Mutations in a nanobody designed against a Bacteroidota AB hydrolase-1 domain-containing protein

Target, an AB hydrolase-1 domain-containing protein from Bacteroidota: MVIKEIKEKNSELDFKHLILIGHSNGGDMTVLFAQKYPDLVDKIISLDNRRMKIPRTIHPKIYSLRSMDQPADEGVLPTIEEQQKFEMTIIKLNNTIHNDMNDNGSRKQKREINNYILSFLNN

Starting nanobody (both chains numbered sequentially): QVQLVESGGGLVQAGGSLRLSCAASGNLSSLIYIGWYRQTPGSQRELVATILIIAGDPAGNTNYVDSVKGRFTISGDNAKNTVYLQMSSLKPEDTAVYYCNLQQDPPGQPGRVSYWGQGTQVTVSS

Structure prediction before any mutation:
Amino acid sequence: MVIKEIKEKNSELDFKHLILIGHSNGGDMTVLFAQKYPDLVDKIISLDNRRMKIPRTIHPKIYSLRSMDQPADEGVLPTIEEQQKFEMTIIKLNNTIHNDMNDNGSRKQKREINNYILSFLNN
Amino acid sequence: QVQLVESGGGLVQAGGSLRLSCAASGNLSSLIYIGWYRQTPGSQRELVATILIIAGDPAGNTNYVDSVKGRFTISGDNAKNTVYLQMSSLKPEDTAVYYCNLQQDPPGQPGRVSYWGQGTQVTVSS
Repeated sequence: MVIKEIKEKNSELDFKHLILIGHSNGGDMTVLFAQKYPDLVDKIISLDNRRMKIPRTIHPKIYSLRSMDQPADEGVLPTIEEQQKFEMTIIKLNNTIHNDMNDNGSRKQKREINNYILSFLNN
Repeated sequence: QVQLVESGGGLVQAGGSLRLSCAASGNLSSLIYIGWYRQTPGSQRELVATILIIAGDPAGNTNYVDSVKGRFTISGDNAKNTVYLQMSSLKPEDTAVYYCNLQQDPPGQPGRVSYWGQGTQVTVSS
């Protein structure tokens, strides 16, 4: 974790309000980090994590983009009721496969994903 | 300061159709969650369908409860800031007051704010 090095270089930064973004296994890592250190994290933006149960929490704020082709393991994604109760945002991308949710995606796919991420960040 | 105005309710025979409208106005965020709920006397409001709106565009992310899947369709019209619930193959058990709900996260603030319309009655006769 590079948080210690960032703190040493940027003493004015507020490390109690982290926003974590990760794709696939990186998304699972954001979930695990927030489970261990919930008071440090304001938002999680998970791009198609499949293994770790997405936190059912109002804080940190939970956003996830899902591919069309790779389902998450049982229990990872919240039900509609859980999404309502915990104010979670789960968005399925109808034309994007798991392996396109990175720098290798088309220009249009990258624009769509970036627009969602910007909206989540600005909330 | 968000206002919601529902319309389109009424009396309809079983098997018929109605289209509910929810017009939103006021200070709308770039990311808003619009849903239809319904309520019968003596019961809590229950979710029917939701749609996500991003920067005025319907994201195509709609969700339905099982009891209305295949019969109800939620959609949006960005030009009119309006969300619709198209109800088809209506059943007497769909009789309820239908409420539009809008939720959004105010910029730069934690939490989610929820706004409700006044409701519109749907009555399905057998």

All structures and binding effects were computational predictions, and none was measured experimentally.

The first variant carried Q103S in the binder's CDR3, where Gln103 had no steady contact with the target. The mutation was predicted to lower affinity relative to the starting design, which remained the parent. The variant could not be placed confidently on the target. Contacts did not explain the decline, although Gln103 may have supported the shape of its loop.

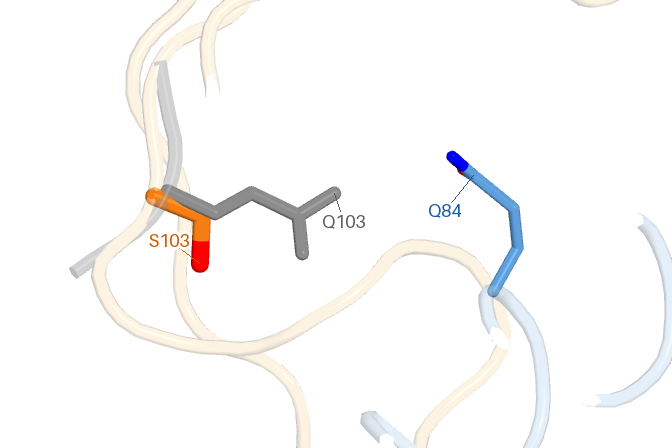
Q103S overlaid on the parent's pose near target Gln84, with the old side chain gray, the new one orange and target residues blue. The close-ups each come from a single predicted structure, whose polar contacts are dashed; a bond that most other predictions lack is treated as absent in the text.

L52T changed a CDR2 leucine that rested against target Ile91. Predicted binding moved upward, and the variant became the parent. Thr52 kept the Ile91 contact, while binder Asp57 gained a hydrogen bond to target Tyr116 and binder Arg112 no longer lay near the positive charge of target Lys61. The smaller side chain may have let the binder settle more favorably against this strand.

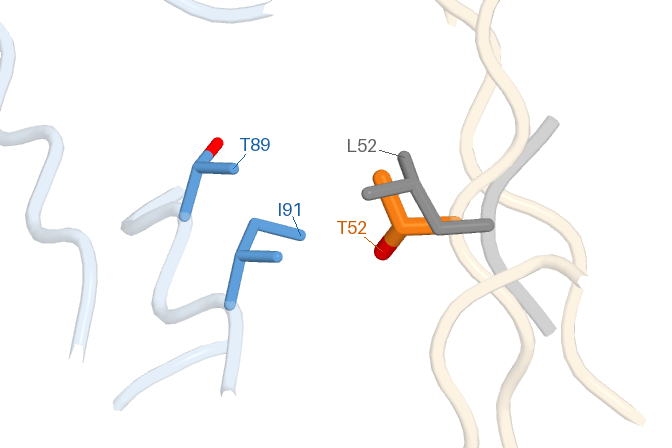
L52T with target Thr89 and Ile91.

G111R added a side chain at a CDR3 position that had no consistent target contact. Computed affinity increased relative to the parent, and the mutation was carried forward. Arg111 lay against target Ile58 and Glu87 and formed a salt bridge with the glutamate. Neighboring binder Arg112 gained hydrogen bonds to target Glu87, through its own backbone, and to Thr89. Arginine probably suited this loop because its long stem could cover a nonpolar residue while its charged tip paired with an acid.

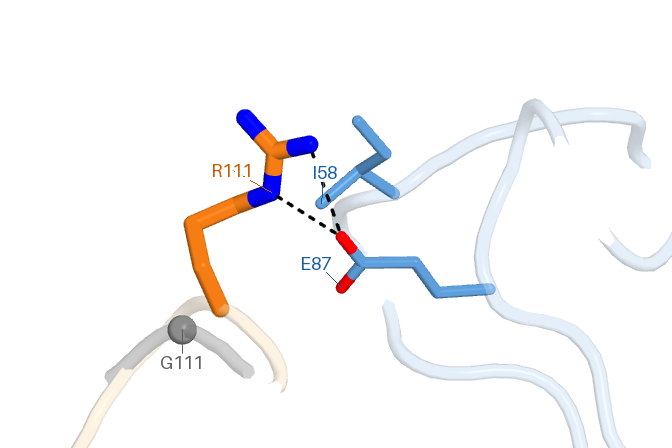
G111R with target Ile58 and Glu87.

L31A shortened the CDR1 leucine that leaned on target Phe120. Modelled binding was on par with that of the parent, which was retained. Ala31 only grazed target Ser119 and Asn123, suggesting that the Phe120 contact was dispensable in this background.

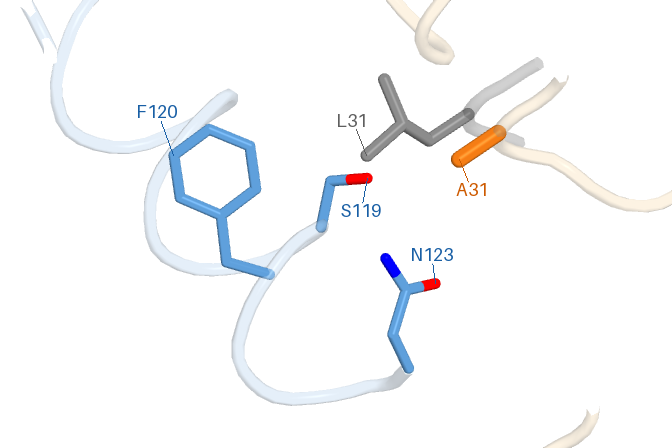
L31A with target Ser119, Phe120 and Asn123.

The next variant combined L31I and Y33R in CDR1. Leu31 had touched target Phe120, and Tyr33 had both packed against and hydrogen-bonded to target Thr89. The interaction was predicted to be strongly disfavored, and neither mutation was kept. Ile31 contacted target Ser119, Phe120 and Asn123, whereas Arg33 exchanged Thr89 for a hydrogen bond to the backbone of target Met88. A long cation without an acidic partner may have fitted poorly there, but the two effects were not separated.

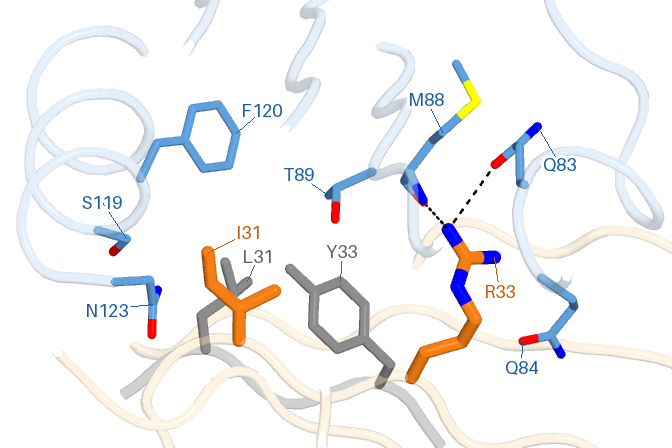
L31I and Y33R with target residues including Met88, Thr89, Phe120 and Asn123.

I54E was paired with R111K. In CDR2, Ile54 had lain along target Asn115, Tyr116 and Ser119, while Arg111 had engaged target Ile58 and Glu87. The prediction classed the pair as affinity-lowering, and the parent stood. Glu54 kept the same neighbors and added a hydrogen bond to Ser119, and binder Asp57 packed against Tyr116. Lys111, however, lost Ile58 and the salt bridge, only brushing Glu87. Either that loss or the cost of partly burying a carboxylate against the target helix could have been responsible.

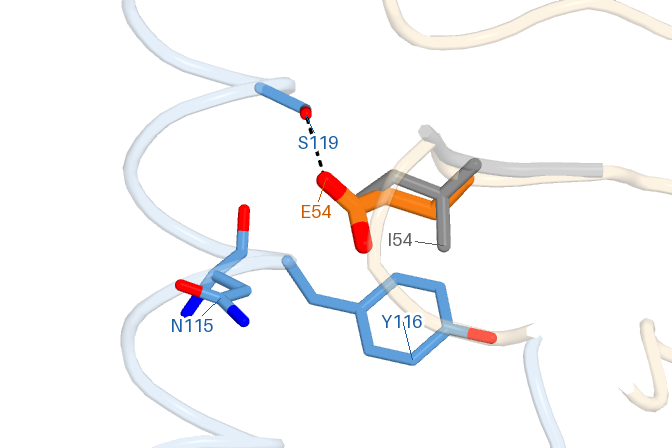
I54E with target Asn115, Tyr116 and Ser119.

S30D and P110F altered two marginal positions. Ser30 in CDR1 had skimmed target Ser119, and Pro110 in CDR3 had lightly touched target Ile58, Lys61 and Glu87. With both mutations, affinity was expected to fall sharply, and the variant was dropped. Asp30 made no steady contact, while Phe110 reached target Asp42, His59 and Lys61. Binder Arg112 moved back near Lys61, binder Gln109 lost a backbone hydrogen bond to that lysine, and framework Leu47 left target Ile80. Replacing the rigid proline with a bulky ring may have rearranged CDR3, although Asp30 could also have contributed.

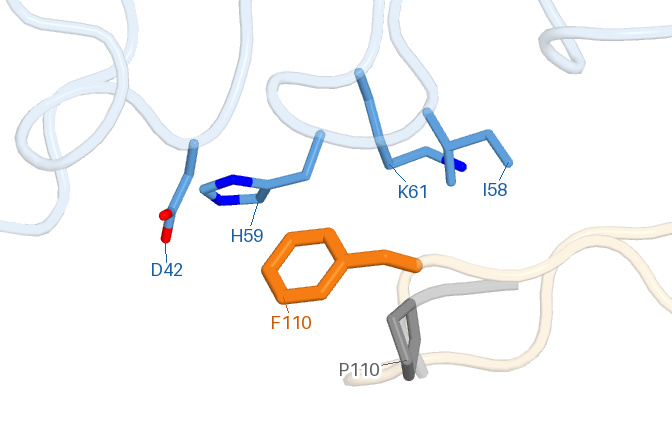
P110F with target Asp42, Ile58, His59 and Lys61.

A55Q and G56N lay together in CDR2, where the backbone of Ala55 had hydrogen-bonded to target Asn115 and Gly56 had made no steady contact. Predicted binding moved in neither direction, so the parent was unchanged. Neither new amide engaged the target consistently, and the lost backbone bond carried no evident net cost.

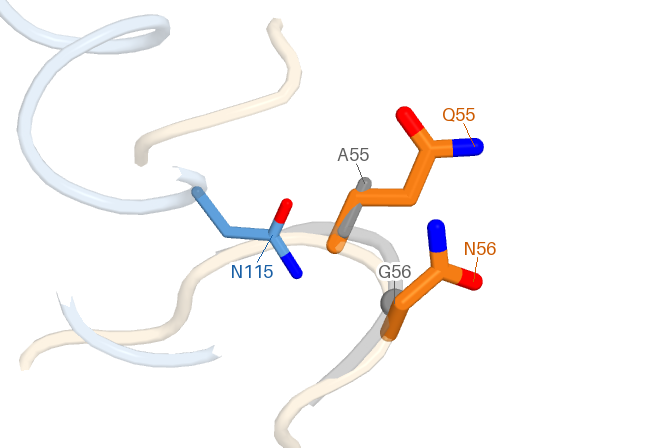
A55Q and G56N with target Asn115.

Y33V was combined with D105N in CDR3. Tyr33 had contacted target Thr89, while Asp105 had packed against and hydrogen-bonded to target Asn123 but also sat near the negative charge of target Glu87. Computed affinity rose above that of the parent, and both mutations were adopted. Val33 only grazed target Gln84, and Asn105 lightly touched target Lys61 and Asn123. Elsewhere, binder Ser30 gained a hydrogen bond to Asn123, Leu31 packed against it, and binder Thr50 met target Ile80. Relief of charge repulsion and a closer fit without the tyrosine ring were both plausible causes. The Tyr33 contacts were evidently not essential.

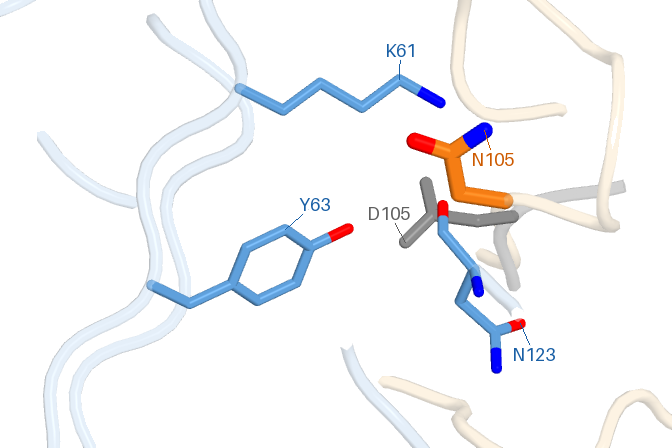
D105N with target Lys61, Tyr63 and Asn123.

Another variant carried I32V in CDR1 and D57I in CDR2. Ile32 had no regular target contact, and Asp57 had hydrogen-bonded to target Tyr116. Modelled binding was comparable to the parent's, and the pair was not taken forward. Val32 likewise made no steady contact, while Ile57 packed against target Asn115 and Tyr116. Framework Asn61 gained a hydrogen bond to the backbone of target Ile90, but binder Leu31 lost target Ser119 and binder Ile54 lost Asn115. The gains and losses appeared to cancel.

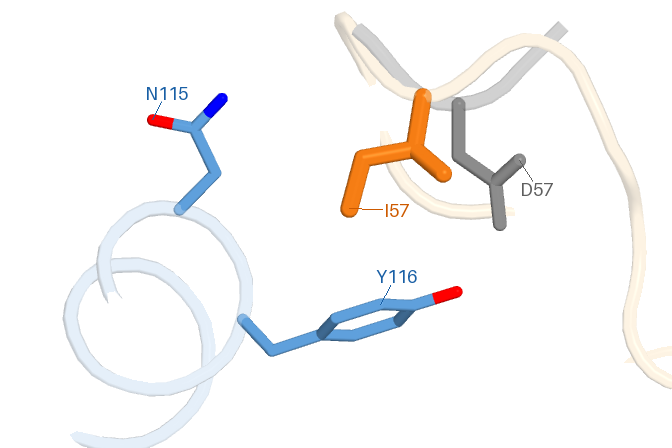
D57I with target Asn115 and Tyr116.

G56S in CDR2 and P106V in CDR3 replaced residues that both lacked steady target contacts. The interaction was predicted to be favored, and this variant became the parent. Ser56 rested against target Asn115, while Val106 still had no stable partner. Binder Ser29 gained a hydrogen bond to target Asn123, binder Asn105 bonded to that residue's backbone, and framework Leu47 reached target Glu81. Serine may have fitted where the earlier asparagine had found no contact, or removing the proline may have let Asn105 reorient. Neither mutation was tested alone.

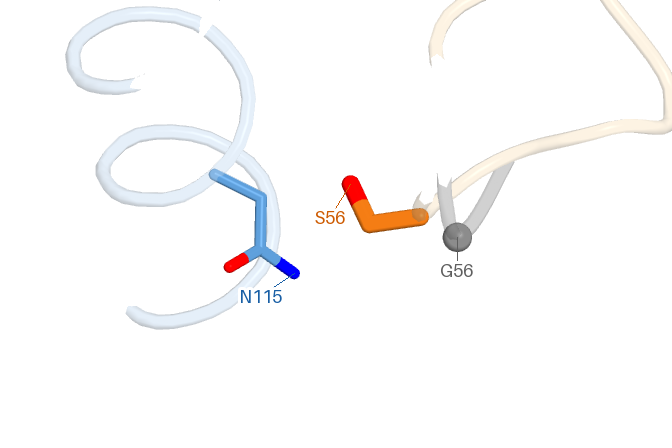
G56S with target Asn115.

N105I and R112G changed two CDR3 contacts. Asn105 had bonded to the backbone of target Asn123, and Arg112 had packed against target Glu87 and hydrogen-bonded to both it and Thr89. The pair was predicted to be strongly affinity-lowering and was discarded. No reliable binding orientation emerged. Replacing a well-connected arginine with flexible glycine may have unanchored the loop, although Ile105, which had no polar side-chain group, could have shared the blame.

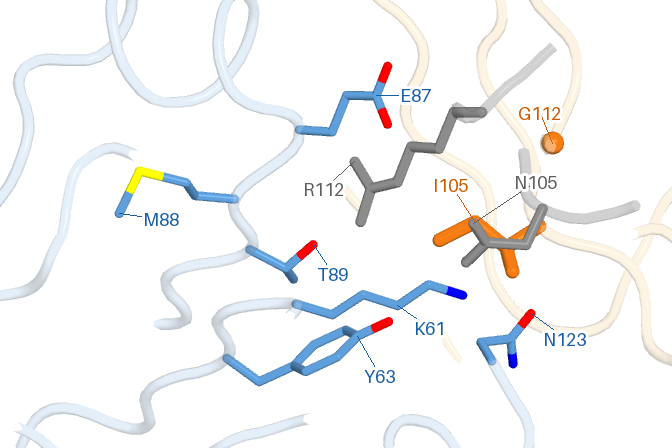
N105I and R112G overlaid on the parent's pose, with target residues including Glu87, Thr89 and Asn123.

S29R in CDR1 and N105G in CDR3 each replaced a residue hydrogen-bonded to target Asn123. Affinity was expected to hold steady, and the parent was kept. Arg29 only brushed Asn123, and Gly105 had no steady contact. Binder Pro110 gained a backbone hydrogen bond to target Lys61, while Leu47 lost target Glu81. This tolerance suggested that the preceding decline had arisen from losing Arg112 or introducing isoleucine, more than from losing the Asn105 bond.

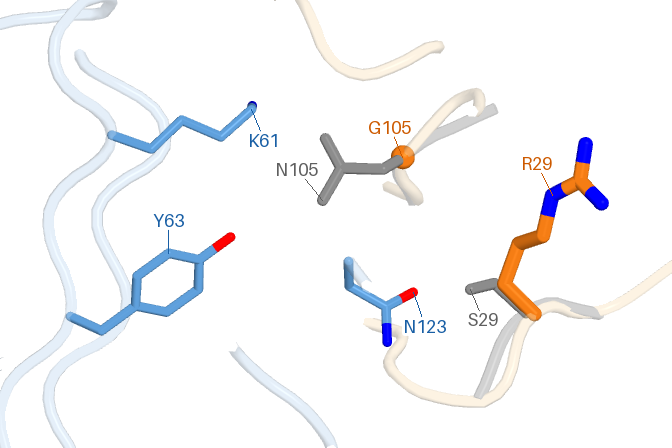
S29R and N105G with target Lys61, Tyr63 and Asn123.

S30T and L31V altered adjacent CDR1 residues. Ser30 had hydrogen-bonded to target Asn123, and Leu31 had packed against target Phe120 and Asn123. Predicted binding moved downward, and neither mutation was retained. Thr30 only skimmed target Ser119, and Val31 touched Ser119 and Asn123 but not Phe120. Binder Ile54 shifted from Ser119 toward target Ile91 and Phe120, and binder Asp57 packed against target Tyr116, while the Leu47 and Asn105 contacts with target Glu81 and Asn123 disappeared. Since alanine had been tolerated at position 31, the two beta-branched side chains may have disturbed the loop's fit through their shape.

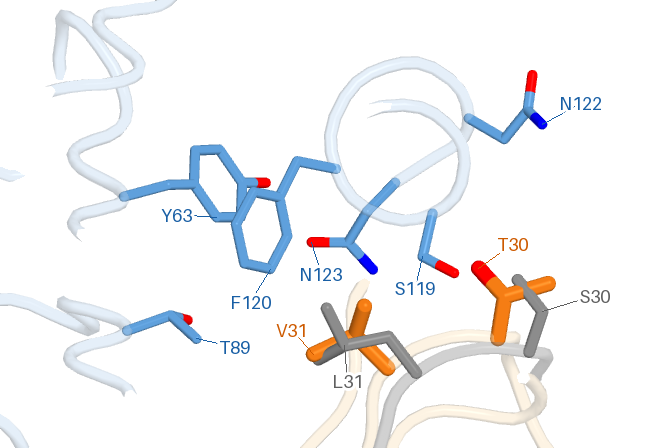
S30T and L31V with target residues including Ser119, Phe120 and Asn123.

L31A was then combined with I54Q. Leu31 had contacted target Phe120 and Asn123, and Ile54 had covered target Asn115, Tyr116 and Ser119. Computed affinity decreased greatly relative to the parent, which was retained. Ala31 only grazed Asn123, while Gln54 kept Tyr116 and hydrogen-bonded to Ser119 but lost Asn115. Binder Ser29 and Ser30 lost their bonds to Asn123 and Leu47 left target Gln84, despite added contacts from binder Asp57 and Arg112. The earlier neutrality of L31A pointed toward the polar residue at position 54, although Leu31 may have mattered more in this parent.

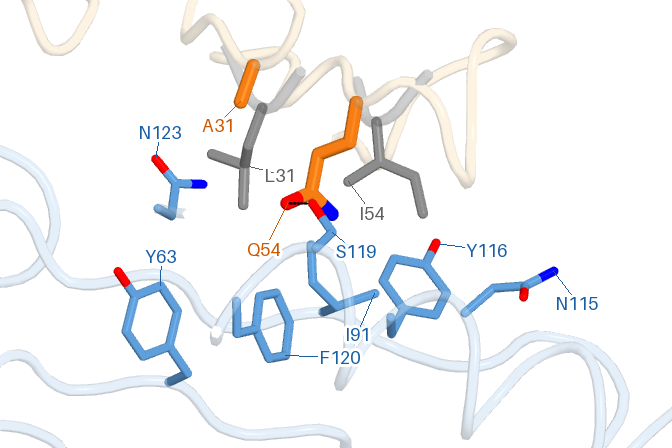
L31A and I54Q with target residues including Asn115, Tyr116, Ser119, Phe120 and Asn123.

The best design carried Y33V, L52T, G56S, D105N, P106V and G111R. It had a confidently modelled interface and was predicted to bind far better than the starting nanobody.

Its sequence was: QVQLVESGGGLVQAGGSLRLSCAASGNLSSLIVIGWYRQTPGSQRELVATITIIASDPAGNTNYVDSVKGRFTISGDNAKNTVYLQMSSLKPEDTAVYYCNLQQNVPGQPRRVSYWGQGTQVTVSS

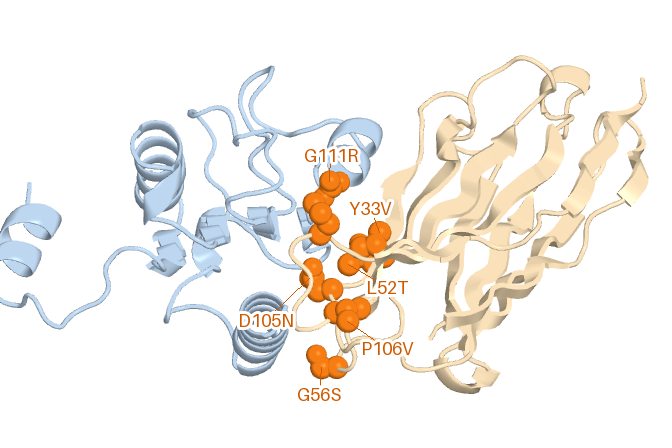
The final complex, with the target pale blue, the binder pale orange and side chains differing from the start shown as orange spheres.

Overall, the predictions favored arginine at binder positions 111 and 112, engaging target Ile58, Glu87 and Thr89, and threonine over leucine at position 52 against target Ile91. Along the target's C-terminal helix and tail, they favored nonpolar Ile54 beside Tyr116, small Ser56 at Asn115, and Ser30 and Leu31 near Phe120 and Asn123. Binder Leu47, Thr50 and Asn63 covered the target helix around Ile80, and Asn61 bonded to the backbone of target Lys92, but these were never varied. Valine at 33 and an uncharged residue at 105 accompanied a gain, while positions 29, 55 and 57 tolerated the changes tried.

The predictions argued against shortening Gln103. With less certainty, because the mutations came in pairs, they also argued against replacing either arginine, placing a polar or charged residue at 54, and introducing arginine at 33, aspartate at 30, phenylalanine at 110 or beta-branched residues at 30 and 31.